Replacements in a minibinder against a Xanthomonadaceae addiction module antidote protein

A helical tyrosine lay at the centre of the modelled site on the target, an addiction module antidote protein from Xanthomonadaceae. Nonpolar residues, histidines and several glutamates surrounded it. All structures and binding outcomes described here were computed, and none came from an experiment.

Target sequence: MANLQTFDISAHLQDLETVAAYLDACLEEGGQELFLAGLGHVMKSHGMSDIVARAGLGSRSSAYRAFSSSGNPELASVGSVLDSLDLRLSVVPKEHSEVA

Starting binder, 93 residues: NEDDEEAEEFDYSVIDLLFEALVADTDPALLARRGVPKGREDVDKAFPKSNPALARALRSQFRKVAEATSAEEFRKGIVKILVGLQKYQEAQQ

Computed backbone of the complex, before any changes:
């Protein structure tokens, strides 16, 4: 059973436009839980040790736990990781379901 | 049955092809058409019996990729395919 479990999501998360769209979709589809897991994949794609150092995080192991579906990192930590990726948070209005 | 064995090993090359097309900044409408027929067929072969809900969701996203009229719509559709695969992998763990 090498196929689905061997698909490397992180292999496709290099360019910033794709990363931004991906994280946005994670929030839209699964909220904080999917967003944190997705951000973990992005960090892995860009080099976990490098991101940990650049964002000033404590350790790789704590970063893996924090940036997972069950994590609850401080907002400052999320901001530092995004900054290290040359990204920032933005707040936009939610889309309404106005089709009747 | 050869289809049953192939259904257990999804060939992710179609996904790689779509992302390669996005990175190459190629006309998304042209490559989406080429990628979507192959992508849908590959999904149907890989998931028709083992996970029909995932197969339906992926086919829906491949259709949206085929309907894309801009690079941004194309990127969004491919990214949603990736998110769907991520959700599936998380459920397996």
């Amino acid at each position: 059973m090498a196929n689905l479990q061997t698909f490397d999501i992180s292999a496709h998360l290099q360019d910033l436009e794709t990363v931004a769209a991906y994280l946005d979709a994670c929030l839209e589809e699964g909220g904080q839980e999917l967003f944190l897991a997705g951000l973990g994949h992005v960090m892995k794609s860009h080099g976990m040790s490098d991101i940990v150092a650049r964002a000033g995080l404590g350790s790789r192991s704590s970063a893996y736990r924090a940036f997972s579906s069950s994590g609850n990192p401080e907002l400052a930590s999320v901001g530092s990781v995004l900054d290290s990726l040359d990204l920032r948070l933005s707040v936009v209005p939610k889309e309404h379901s106005e089709v009747a | 049955n050869e289809d049953d064995e192939e259904a257990e090993e999804f060939d992710y090359s179609v996904i790689d092809l779509l992302f390669e097309a996005l990175v190459a900044d190629t006309d998304p409408a042209l490559l989406a058409r080429r990628g979507v027929p192959k992508g849908r067929e590959d999904v149907d072969k890989a998931f028709p019996k083992s996970n029909p809900a995932l197969a339906r969701a992926l086919r829906s996203q491949f259709r949206k990729v085929a309907e894309a009229t801009s690079a941004e719509e194309f990127r969004k559709g491919i990214v949603k395919i990736l998110v769907g695969l991520q959700k599936y992998q998380e459920a397996q763990q």

The binder's helix 4 supplied most of the interface, setting V79, L82, V83 and Q86 against that tyrosine, target Y22. Helix 1 met target F7 and H12. A script chose the replacements, and each mutant was compared with the template, the best design up to that point.

(1) L85M with Q89V ranked worse than the starting template. Both lay in helix 4. M85 kept the leucine's contact with target F7, whereas V89 rested on F7 without the glutamine's hydrogen bonds to the backbone of target L4 and F7. Their loss may have outweighed a new salt bridge between binder K80 and target E28.

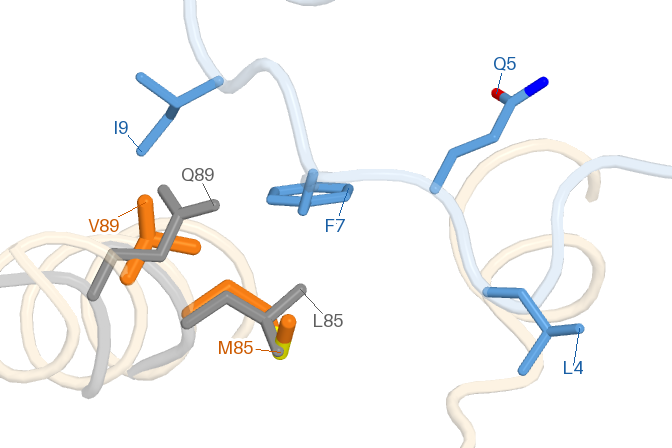
Q89V and L85M beside target L4, Q5, F7 and I9, with old side chains gray, new ones orange and target residues blue. In every panel, a dashed line is a polar contact in that particular model; the discussion ignores those that don't recur across predictions.

(2) The predicted effect of L85F with E90R, both in helix 4, was negative. The phenyl ring reached target L4 as well as F7, and position 90 exchanged marginal contacts for a salt bridge to target E33. Binder Q86, however, lost contact with target H41, suggesting that these additions disturbed the neighbouring fit.

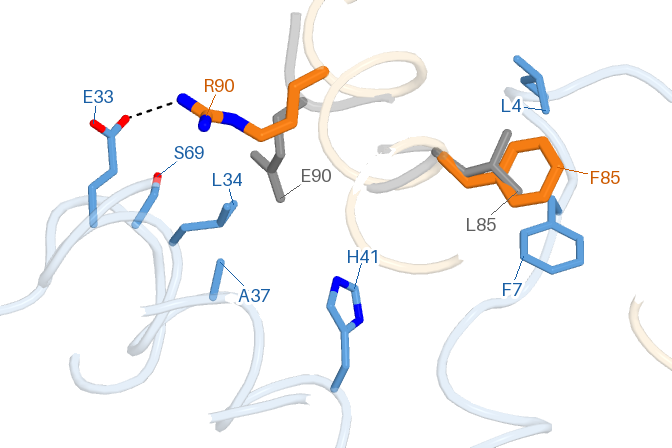
L85F and E90R with target L4, F7, E33 and H41.

(3) F19D with Q89L was predicted to diminish binding sharply, and no reliable complex emerged. In the template, F19 of helix 1 lay against target H12, while Q89 hydrogen-bonded to the target backbone. Loss of either the ring or the amide could have been responsible.

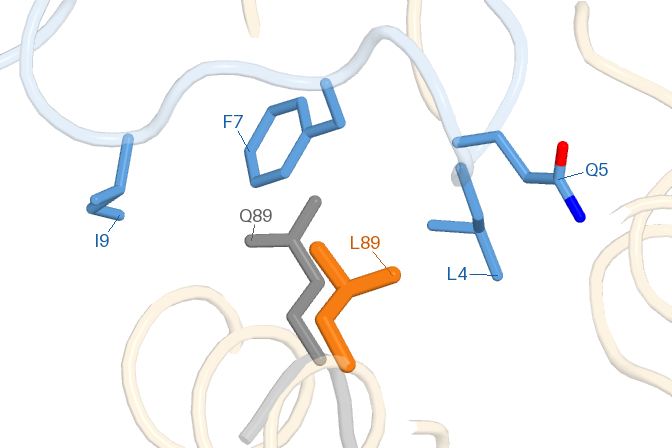
Q89L with target L4, Q5, F7 and I9.

(4) F10V with R75F ranked far worse, leaving the binder's placement uncertain. F10, in a loop, had only grazed target N3, but R75 of helix 4 had contacted target A21 and formed a salt bridge with E17. Removing that charge seemed the likelier cause.

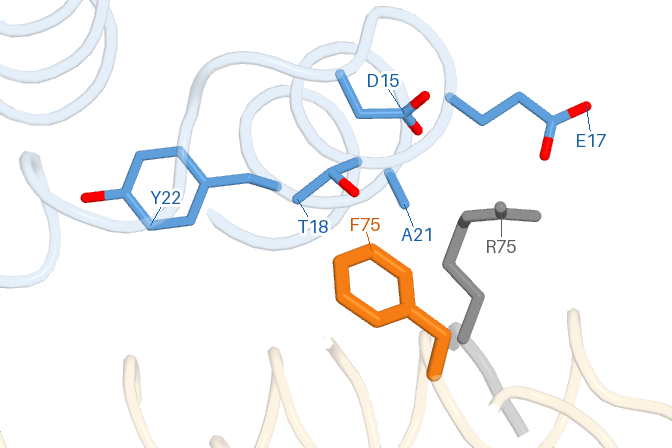
R75F with target D15, E17, T18, A21 and Y22.

(5) Together, F47W, E72N and Q86V were predicted to be highly damaging and gave no dependable pose. Of the three, only Q86 had steadily engaged the target, contacting I9, L34 and H41 and hydrogen-bonding to Y22. Valine lacks both the reach and the polar group, which plausibly explained the result.

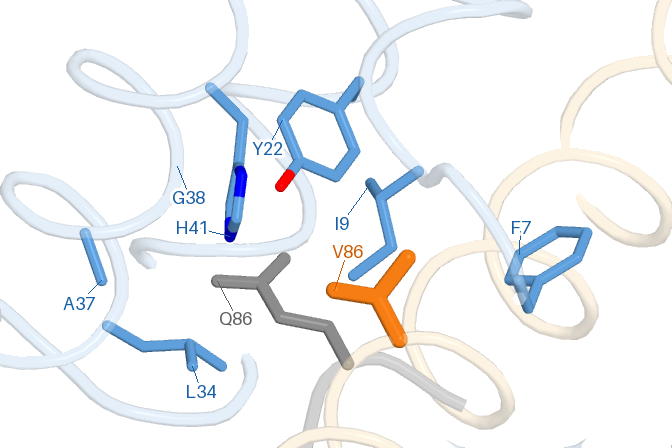
Q86V, laid onto the template's pose, with target I9, Y22, L34 and H41.

(6) Y12W, Q86E and Y88I had a strongly negative predicted effect, and the complex could not be modelled with confidence. Glutamate kept the shape of Q86 but would bring a charge beside nonpolar target I9 and L34. Binder Y12 had met target N3 and F7, and Y88 target L4, so those replacements may also have mattered.

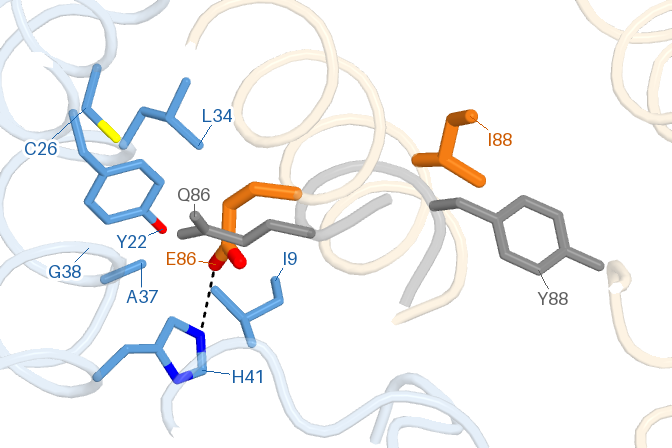
Q86E and Y88I with target I9, Y22, L34 and H41.

(7) The mutant carrying F19L, L22I and V83E ranked far worse, with no clear binding mode. V83 had sat against target Y22, A25 and E29, where a glutamate would probably suffer burial and charge repulsion. Its effect was not separated from the helix 1 replacements near target H12 and T18.

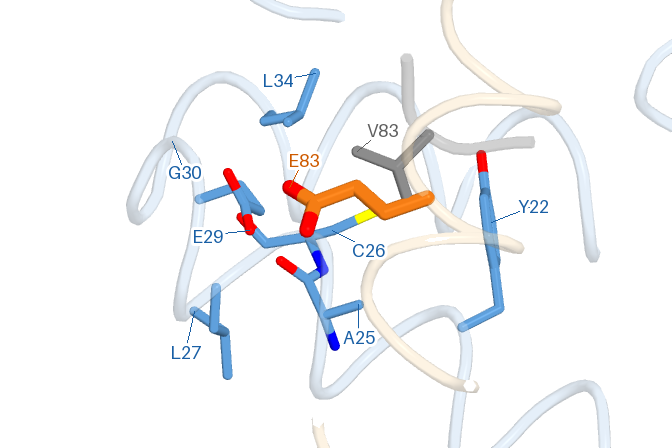
V83E, laid onto the template's pose, with target Y22, A25, C26 and E29.

(8) F10Y, F19P and L85I were predicted to be tolerated, ranking about level with the template, which was retained. The pose shifted: positions 10 and 19 made no steady contact, while I85 reached target L4 and I9 in addition to F7. This broader packing may have offset the loss of the ring against target H12.

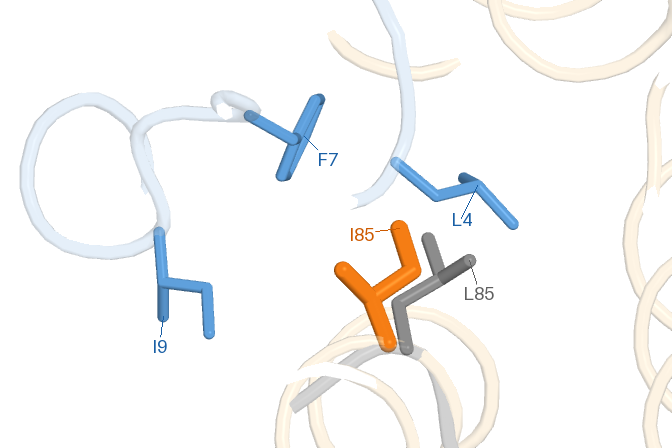
L85I with target L4, F7 and I9.

(9) L22G, V79F and Q89I were predicted to diminish binding greatly, and no trustworthy pose was found. Phenylalanine may have been too large for the place V79 held against target A21 and Y22. Glycine could also have destabilized helix 1, and isoleucine could not reproduce the hydrogen bonds of Q89.

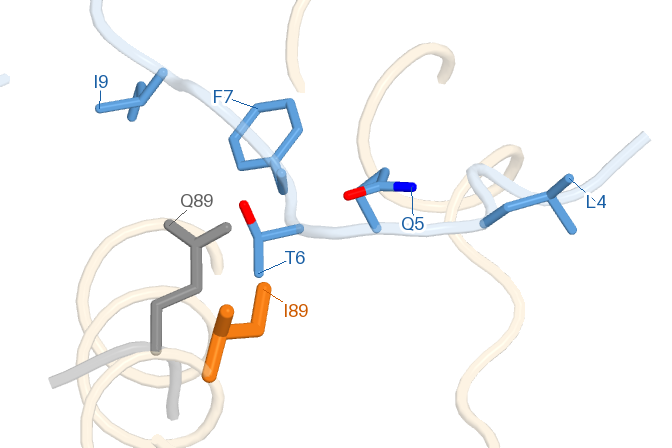
Q89I with target L4, F7 and I9.

(10) V23R with G84H ranked better and became the template. Neither original residue had made steady contact. Now R23 of helix 1 brushed target H12, and H84 of helix 4 brushed target E29, both polar partners. Binder Y12 gained contact with target A2, V83 with target C26, and K80 formed a salt bridge to target E28. The benefit may have been indirect, and neither replacement could be credited alone.

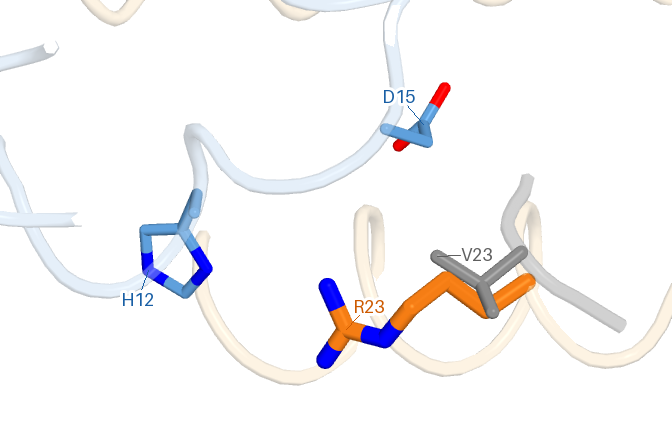
V23R with target H12 and D15.

(11) D42S, A46S and Q61Y were predicted to be advantageous and were carried forward. The helix 2 serines made no steady contact, and Y61 of helix 3 only just reached target E29. Binder H84 and K87 settled against that glutamate, while L82, L85 and Q86 lost contact with target H12, F7 and H41, respectively. This exchange did not clearly explain the gain.

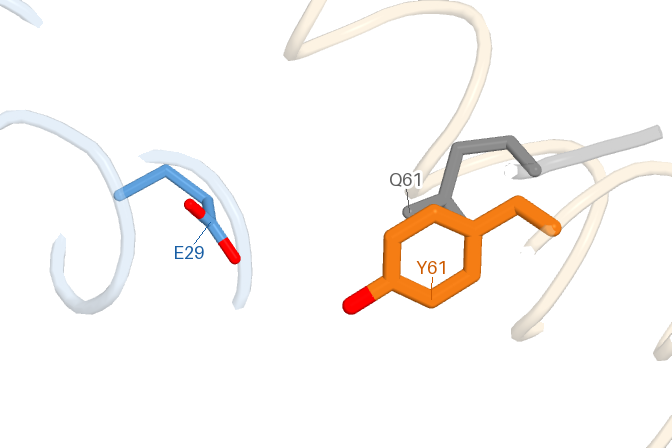
Q61Y with target E29.

(12) For D11E, S13L and V79M, the predicted effect was strongly negative, with no reliable placement. Binder D11 and S13 had merely skimmed the target's N-terminus, whereas V79 had fitted against target A21 and Y22. As in mutant 9, crowding by a larger side chain was a plausible cause.

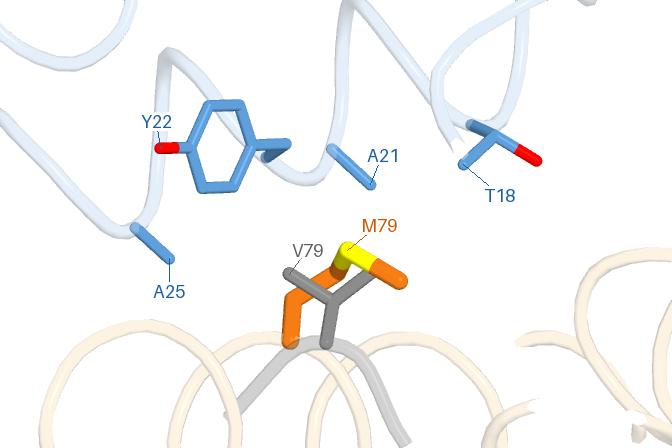
V79M with target T18, A21, Y22 and A25.

(13) D16R with K87E was predicted to be severely damaging, and the pose became uncertain. D16 had hydrogen-bonded to target H12, and K87 had lain against target E29, bonding to its backbone. Both replacements reversed a charge, probably disrupting the histidine pairing and presenting an acid to an acidic patch.

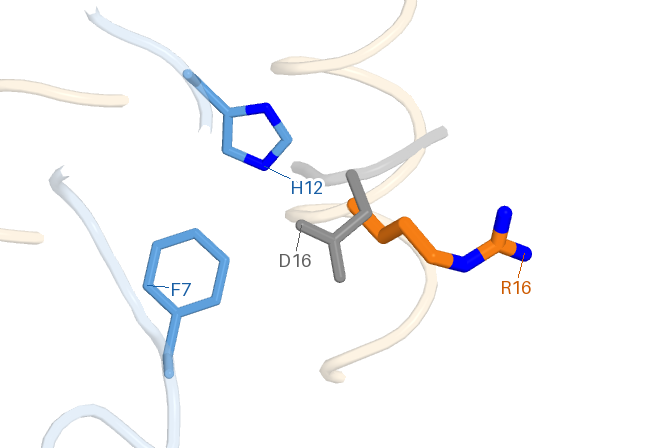
D16R, laid onto the template's pose, with target F7 and H12.

(14) P48A, S60K and Q89I were predicted to boost binding and entered the template. Positions 48 and 60, in helices 2 and 3, made no steady target contact. By this stage Q89 had lost its hydrogen bonds and only rested on target L4, so isoleucine, which met target F7, may have sacrificed less than earlier nonpolar replacements there. Binder K80 also gained contact with target E29, and E90 a hydrogen bond to target H41. Q89I had appeared in mutant 9 too, so its value seemed to depend on context.

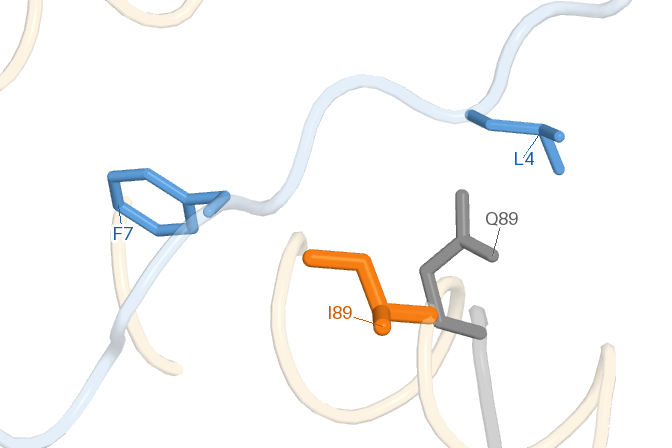
Q89I with target L4 and F7.

(15) Y12F with F19D ranked far worse. Position 12 left target F7 and only grazed the N-terminus. D19 hydrogen-bonded to target H12, but binder D16 lost its hold there, suggesting competition between the aspartates, and binder E9 left target N3. New contacts from binder L18, L22 and R75 to target F7, H12 and E17, respectively, evidently did not compensate.

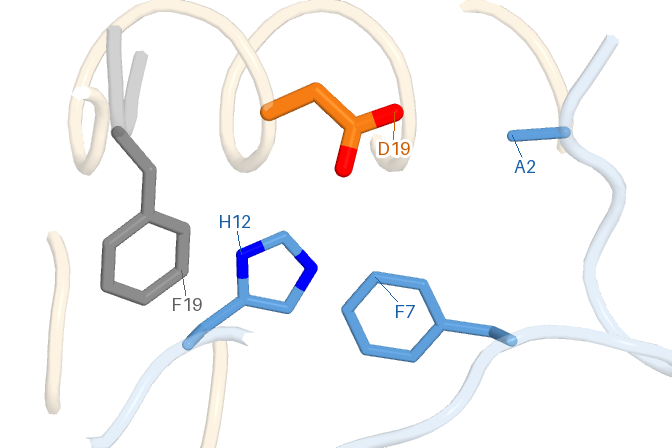
F19D, with the old binder laid onto the new pose, beside target A2, F7 and H12.

(16) A7S, R75I and Q86F were predicted to diminish binding markedly and yielded no credible complex. A7, in a loop, had made no steady contact. R75 and Q86 had hydrogen-bonded to target T18 and Y22, respectively, and the inability of nonpolar side chains to do so was a likely cause.

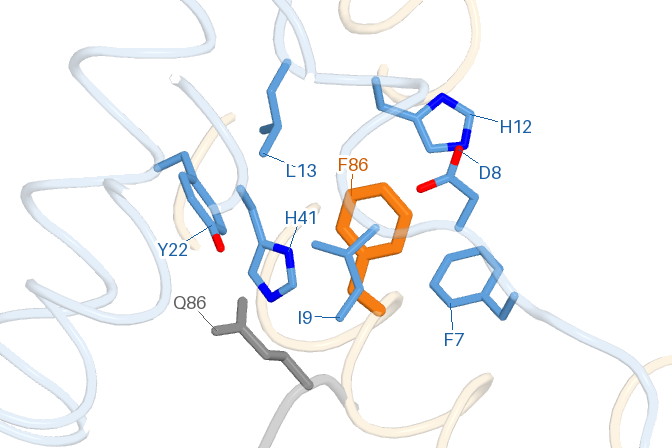
Q86F, laid onto the template's pose, with target F7, I9, Y22 and H41.

Mutant 14 was the best design overall. It carried V23R, D42S, A46S, P48A, S60K, Q61Y, G84H and Q89I, ranked far better than the start, and had a confidently predicted interface.

Final binder: NEDDEEAEEFDYSVIDLLFEALRADTDPALLARRGVPKGRESVDKSFAKSNPALARALRKYFRKVAEATSAEEFRKGIVKILVHLQKYIEAQQ

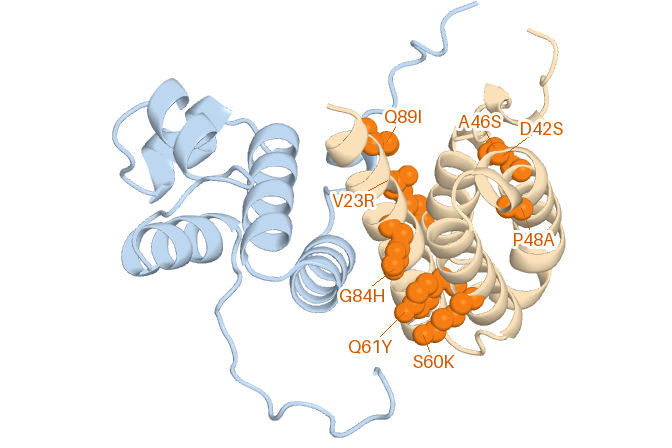
The final complex, with the target pale blue, the binder pale orange and side chains that differ from the start as orange spheres.

The predictions favored a binder helix with compact nonpolar residues, V79, L82 and V83, around target Y22, and a neutral amide, Q86, hydrogen-bonded to it. They favored basic or hydrogen-bonding side chains toward the acidic edges: binder R75 near target E17 and T18, and binder K80, H84 and K87 around target E29. Target F7 was covered by binder Y12, I15, L82 and I89, target H12 paired with binder D16 and F19, and target H41 with binder E90. Because every mutant combined replacements, these preferences remained inferences. On that basis, the changes to avoid were added bulk at binder position 79, acids at 19, 83, 86 or 87, a positive charge at 16, and nonpolar residues at 75 or 86.